# Reading a minibinder interface on acireductone dioxygenase

A loop tyrosine presents its aromatic ring beside a largely charged stretch of strand and loop on the target, the Fe(2+)-requiring acireductone dioxygenase from Strongyloidea (the sequence may be a single domain). The binder is an 87-residue miniprotein. All structures here are computer models, and their effects on binding are predicted, not measured.

Target sequence: MTSRAYFMGPVHDQRDDCQLVPNRDATTVDLANISVEISTIEMDPKWEDHLDNLVSVYDMNHRDEIHISRASMPDFDEKAKIFFEEHLHRDPEIRFVKSGTGFFDVRSKDDEWIRIPVKRGDFVYLPAGIYHRFTTDWDVSDLIHCL

Starting binder: MKEELIKEIKRLAEIAEKLYESMSPEEKEANRFRVIVDPNGDNITFVKGPEGRVRSPQNDPDITEEEFLEEILKAIKEYLEKNGYKY

Predicted starting complex, target first:
Amino acid sequence: MTSRAYFMGPVHDQRDDCQLVPNRDATTVDLANISVEISTIEMDPKWEDHLDNLVSVYDMNHRDEIHISRASMPDFDEKAKIFFEEHLHRDPEIRFVKSGTGFFDVRSKDDEWIRIPVKRGDFVYLPAGIYHRFTTDWDVSDLIHCL
Amino acid sequence: MKEELIKEIKRLAEIAEKLYESMSPEEKEANRFRVIVDPNGDNITFVKGPEGRVRSPQNDPDITEEEFLEEILKAIKEYLEKNGYKY
Repeated sequence: MTSRAYFMGPVHDQRDDCQLVPNRDATTVDLANISVEISTIEMDPKWEDHLDNLVSVYDMNHRDEIHISRASMPDFDEKAKIFFEEHLHRDPEIRFVKSGTGFFDVRSKDDEWIRIPVKRGDFVYLPAGIYHRFTTDWDVSDLIHCL
Repeated sequence: MKEELIKEIKRLAEIAEKLYESMSPEEKEANRFRVIVDPNGDNITFVKGPEGRVRSPQNDPDITEEEFLEEILKAIKEYLEKNGYKY
């Protein structure tokens, strides 16, 4: 699987692509070294079955739906700060993008930021205890995460 | 024991959140250390503050879950003590 992820360059605005010039791809080996997994499912009418099959290999017992926009989140500005502050969770994070686009940033083995662009149909697994952050990009007005 | 560590983390995280919520906008920016515990579960979200990261599976792949929880608890205690709160 060829990763769409890349090592980040300078950040002037978190919603920009923030690519190095020239771009430096992050490989599937780079992601495997930190146990980060990225998949894409076919968004046909049976996409929920495809998602159920995909997540069945993970020991998850909870599924939520999160709408990320000013309209859907009463404390959006505060939550957006938390999402983009470098943080970790005790439990693994599984996210599936139902609609919209955004970025998951993760630390590489050498402590460099890898940016993972995500869009409708994409699935991201982040292991417990890995430092990461999330941001919307400029194109999204309403992003829906599942899981 | 993990269960005892999780209980103490939950207790101190609640105190730390009340401290954070009482801060002015300027204080919040300077003290962006947050620990959020899921009310219905044991999931813990640890936001790295200006003091840096805790020891975790990312920077120490041999760390046990108990050691990881101890590092989180230590960070909360240091934060509360630095801000003059007893626990």

In the starting model, binder residues 43–47 form a strand running along target residues E85–D91. A following binder loop reaches the target's G129, I130 and that tyrosine, Y131. Every substitution is in the binder, and each candidate is compared with the parent sequence, the best design up to that point.

## Candidate 1

Q: What does G41S/D60N, in the binder's loops, do?

A: It outperforms the starting design in silico and becomes the parent sequence. Neither original residue holds a lasting target contact. S41 now grazes target D91, while N60 stays clear. Binder S56 gains packing against target G129, and binder Q58 loses its packing against target Y131. These modest shifts do not show which substitution helps.

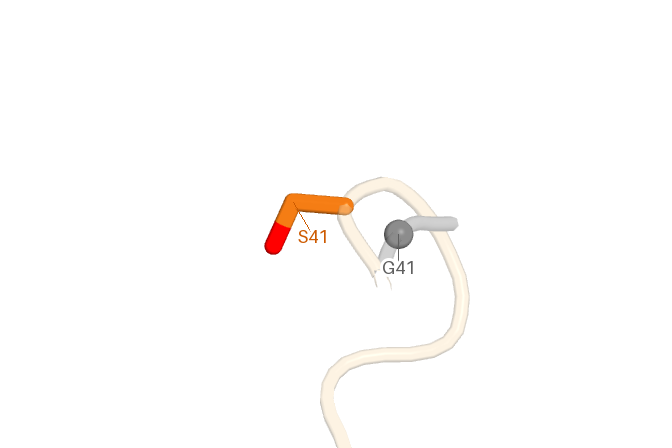
G41S, with the old residue in gray and the new in orange; target residues, blue in these close-ups, are too distant to appear here. Here and below, any dashes link polar atoms that lie close in one sampled model; a bond that most other predictions lack is treated as absent in the text.

## Candidate 2

Q: How does V47W, on the binder's strand, fare?

A: It is predicted to be harmless but no improvement, and is not kept. Tryptophan retains valine's contacts with target E85 and H87 and also reaches I82. Binder K48, however, loses its packing and backbone hydrogen bond with target E86, which may cancel the gain.

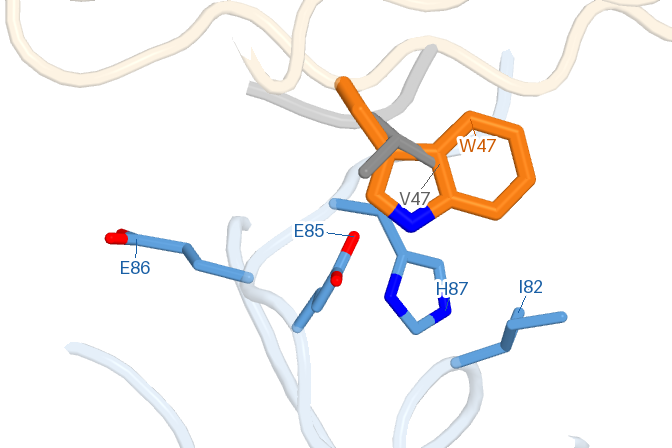
V47W with target I82, E85, E86 and H87.

## Candidate 3

Q: What follows from T45M/V47Y, both on that strand?

A: The pair is a poorer predicted binder and is dropped. T45 rests against target H87 and H89 and hydrogen-bonds to H89; methionine, lacking a hydroxyl, keeps only the H89 packing. Y47 adds contact with target I82, and binder K48 gains a salt bridge to target E86. The lost hydrogen bond is a plausible cost, though neither substitution is tested alone.

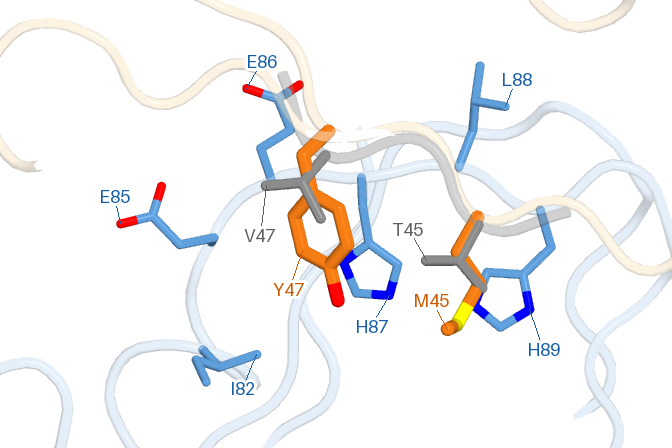
T45M/V47Y with target I82, E85, H87 and H89.

## Candidate 4

Q: How does the loop substitution R32Y compare?

A: Predicted binding is essentially unchanged, so the parent sequence stands. Arginine's salt bridge to target E85 gives way to a ring lying against target K81 and E85. Packing apparently substitutes for the charge pair.

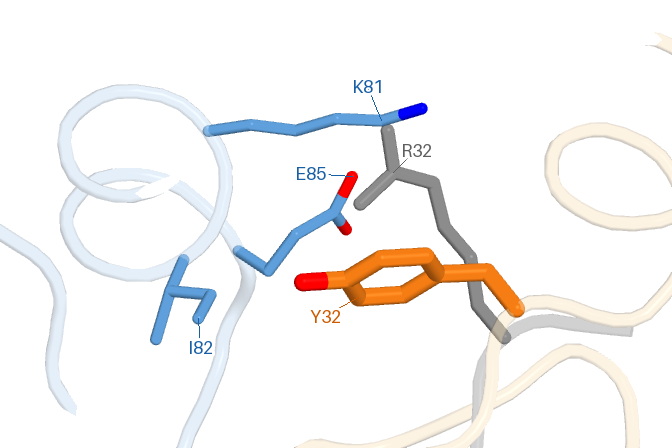
R32Y with target K81, I82 and E85.

## Candidate 5

Q: What is the effect of K28R in the binder's second helix?

A: It is predicted to be neutral and is left behind. Both side chains are positive, and neither engages the target consistently.

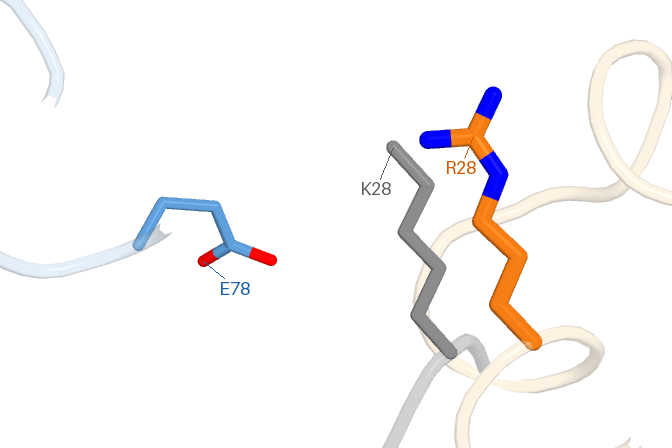
K28R with target E78.

## Candidate 6

Q: What happens with F68Y in the binder's third helix?

A: It is predicted to diminish binding sharply, and F68 stays. Both rings lie against target L88, so the contacts do not explain the drop. Possibly the added hydroxyl is poorly accommodated beside this nonpolar side chain.

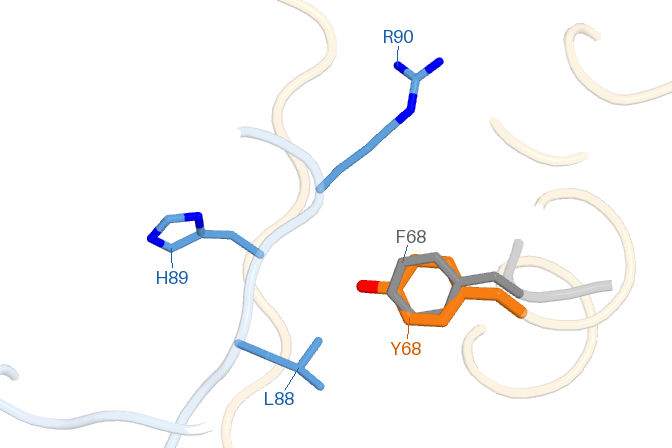
F68Y with target L88, H89 and R90.

## Candidate 7

Q: How does F46Y, on the binder's strand, perform?

A: It is predicted to boost binding and joins the parent sequence. Tyrosine keeps the backbone hydrogen bond and packing with target L88, but loses phenylalanine's contact with target Y131. Meanwhile, binder Q58 gains a hydrogen bond to the target's I34 backbone and settles against target P127 and G129. The benefit may therefore be indirect, through the placement of that binder loop.

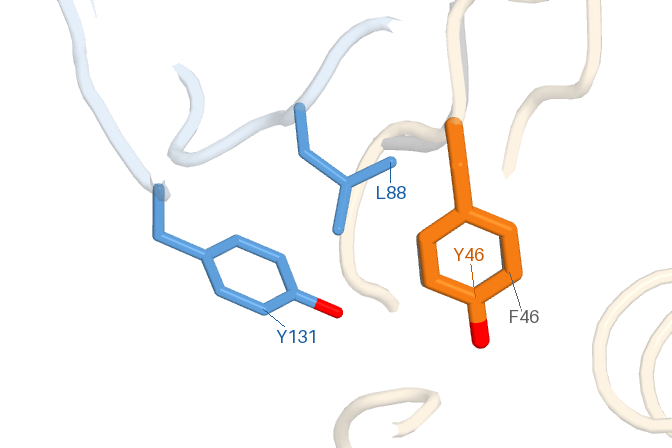
F46Y with target L88 and Y131.

## Candidate 8

Q: What comes of the loop substitutions N40E/V54F?

A: The candidate underperforms badly in silico and is discarded. Position 40 stays off the target, and position 54 keeps its backbone hydrogen bond to target Y131. Binder Q58 loses its bond to the target's I34 backbone. The bulky ring could be disturbing the loop, but the new negative charge might also contribute.

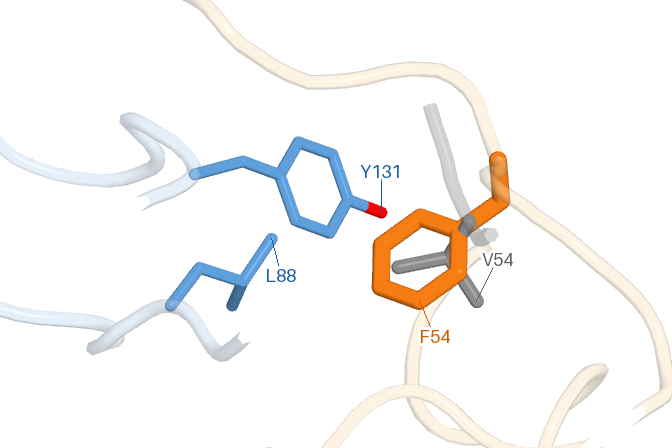
V54F with target L88 and Y131.

## Candidate 9

Q: What does N43R/V47N do at the ends of the binder's strand?

A: It is a much poorer predicted binder and is not kept. N43 hydrogen-bonds to the backbone of target R90 and D91. Arginine trades these bonds for a hydrogen bond to target H89 and a salt bridge to E93, while approaching the similarly positive R95. N47 hydrogen-bonds to target E85 instead of resting against it. The new polar contacts seem not to repay those lost, though the blame cannot be divided.

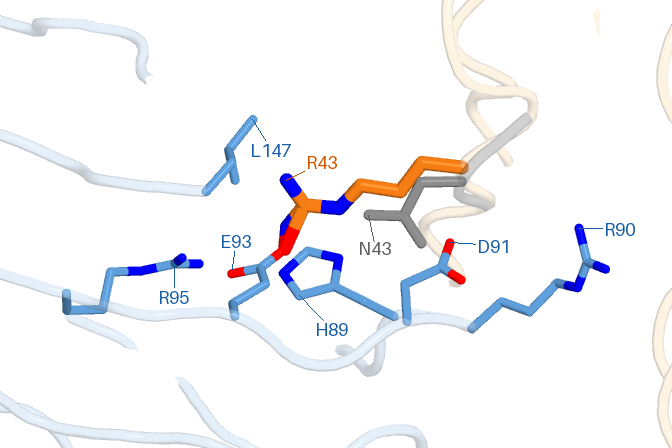
N43R with target H89, R90, D91, E93 and R95.

## Candidate 10

Q: How does the loop substitution P57V fare?

A: It is predicted to be very harmful, so proline remains. Valine reaches target L88, where proline has no persistent target contact in this parent sequence. Despite some added packing elsewhere, binder T45 loses its hydrogen bond to target H89, S56 its bond to target G129, and I44 its packing against target R90. Proline's rigidity may keep the loop, and with it the interface, in position.

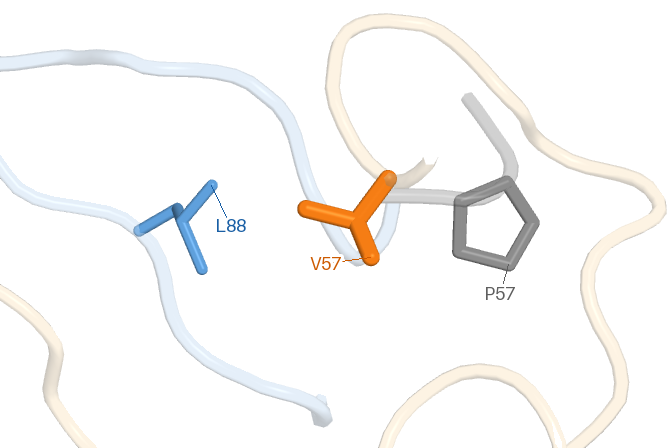
P57V with target L88.

## Candidate 11

Q: What is the result of S41R/L69F, in a loop and the third helix?

A: Predicted binding is greatly diminished, and the pair is dropped. R41 only brushes target D91 and L147. F69 meets target R90 more fully than leucine does, but binder I44 and F68 lose their packing against it, and binder K2 brings its positive charge near it. Crowding around this arginine is one possible cause; neither substitution is isolated.

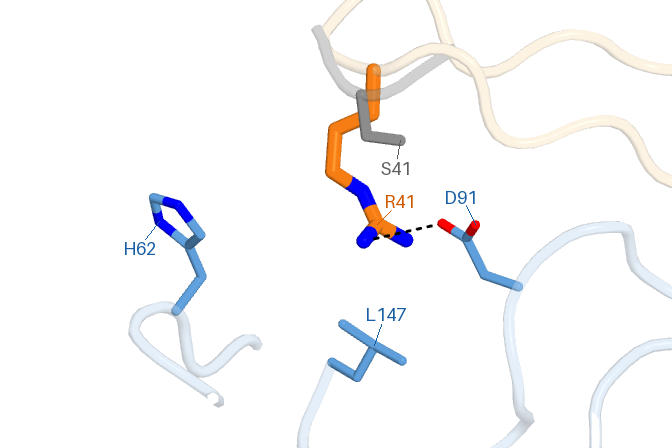
S41R with target H62, D91 and L147.

## Candidate 12

Q: What does K48P, just beyond the binder's strand, do?

A: It is a better predicted binder and becomes the parent sequence. Lysine's packing and backbone hydrogen bond with target E86 disappear, while P48 and binder Y46 both come to rest against target Y131. Binder V47, S56 and F68 each lose some packing. Enclosing the target's aromatic ring, perhaps helped by a stiffer loop, seems to outweigh those losses.

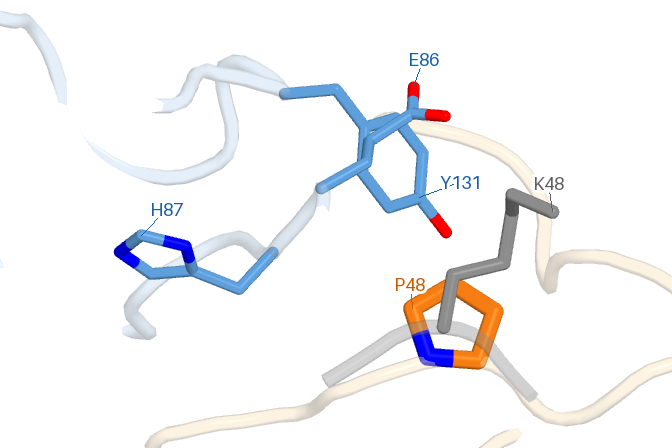
K48P with target E86, H87 and Y131.

## Candidate 13

Q: How does V54I compare?

A: It underperforms in silico, and valine is retained. The backbone hydrogen bond to target Y131 survives, so the contacts offer no explanation. Together with the phenylalanine candidate, this suggests little room for a larger side chain.

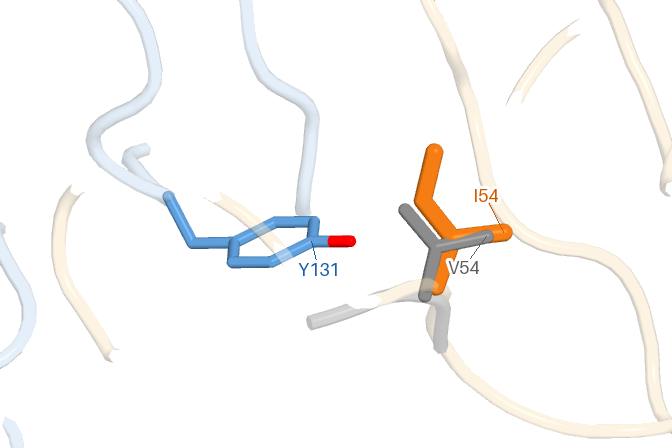
V54I with target Y131.

## Candidate 14

Q: What happens with S41E?

A: It is predicted to be harmful and is not adopted. Serine's light contact with target R90 and D91 vanishes, although binder E29 gains a salt bridge to target K81. Glutamate may be too long for this loop position, or be repelled by target D91.

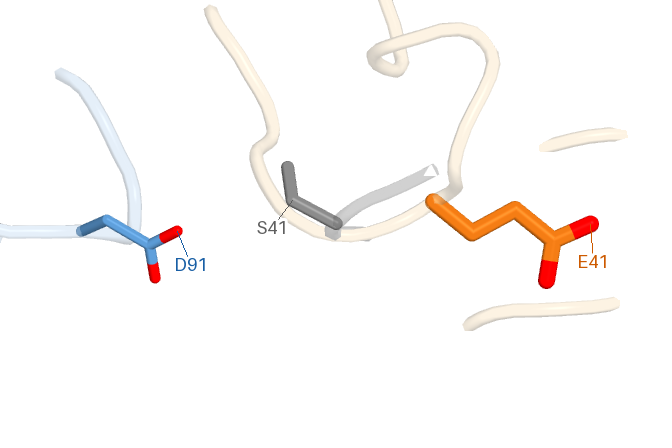
S41E with target D91.

## Candidate 15

Q: What is the effect of E65S in the binder's third helix?

A: It is predicted to diminish binding, so E65 stays. Glutamate forms a salt bridge with target R90, whereas short, uncharged serine makes no lasting contact. Losing that charge pair is the likely cost.

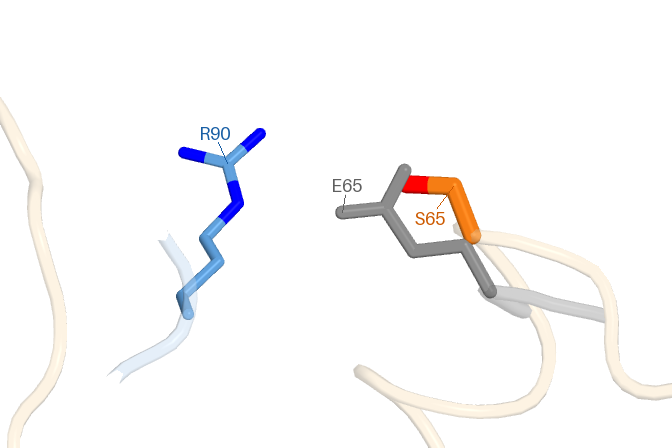
E65S with target R90.

## Candidate 16

Q: What comes of K2L in the binder's first helix?

A: It performs about equally in silico, and the parent sequence stands. Leucine removes a positive charge near target R90 and adds no contact. Any repulsion from the lysine appears minor.

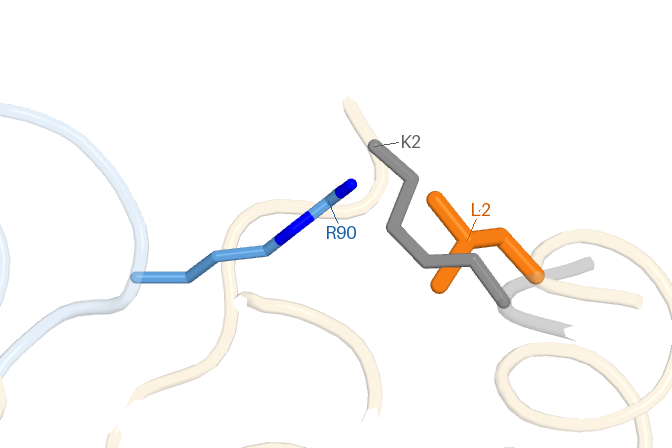
K2L with target R90.

## Candidate 17

Q: How does S41H perform?

A: It is a poorer predicted binder, and serine stays. Histidine still skims target D91 but no longer R90. Since candidates with acidic, basic and now ring-bearing side chains here all fall short, size may matter more than charge.

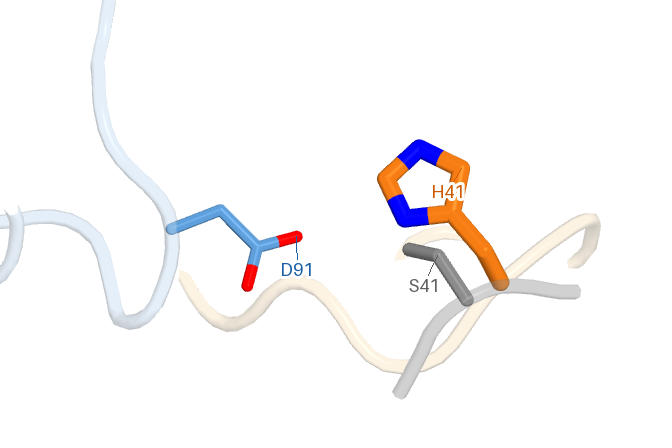
S41H with target D91.

## The resulting design

The best design is candidate 12, carrying G41S/F46Y/K48P/D60N. It far outperforms the starting binder in silico, and its interface is predicted with confidence.

Final binder: MKEELIKEIKRLAEIAEKLYESMSPEEKEANRFRVIVDPNSDNITYVPGPEGRVRSPQNNPDITEEEFLEEILKAIKEYLEKNGYKY

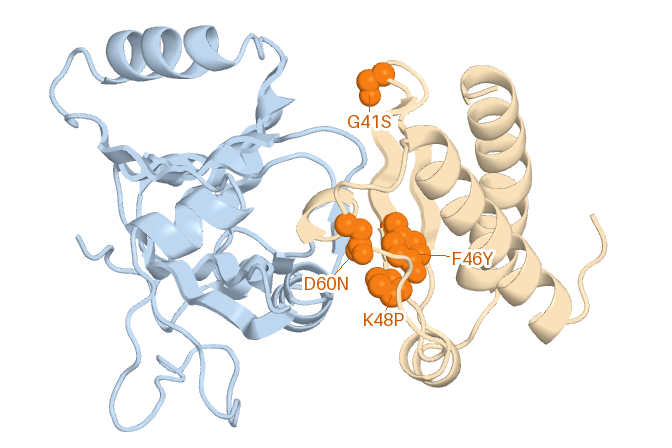
The final complex, with the target pale blue, the binder pale orange and side chains that differ from the start as orange spheres.

## What the target wants

The predictions favor a binder strand whose I44 and Y46 pair through the backbone with target R90 and L88. Compact polar side chains complete it: N43 bonds to the target's R90 and D91 backbone, and T45 to target H89. Target L88 suits nonpolar ring surfaces, with tyrosine favored at binder position 46 but phenylalanine at 68. Target R90 suits an acidic partner at binder position 65.

Around target Y131, the models favor packing from binder Y46 and P48, with V54 and P57 retained in the adjoining loop. Binder R53 bridges to target E86 and D111, and Q58 bonds to the target's I34 backbone, though neither is substituted here.

The predictions argue against enlarging binder positions 41 or 54, adding a hydroxyl at 68, replacing P57 with valine or removing the charge at 65. Paired substitutions also caution against giving up the hydrogen bonds of N43 and T45. Binder positions 2, 28, 32 and 47 tolerate the single substitutions tried, without predicted gain.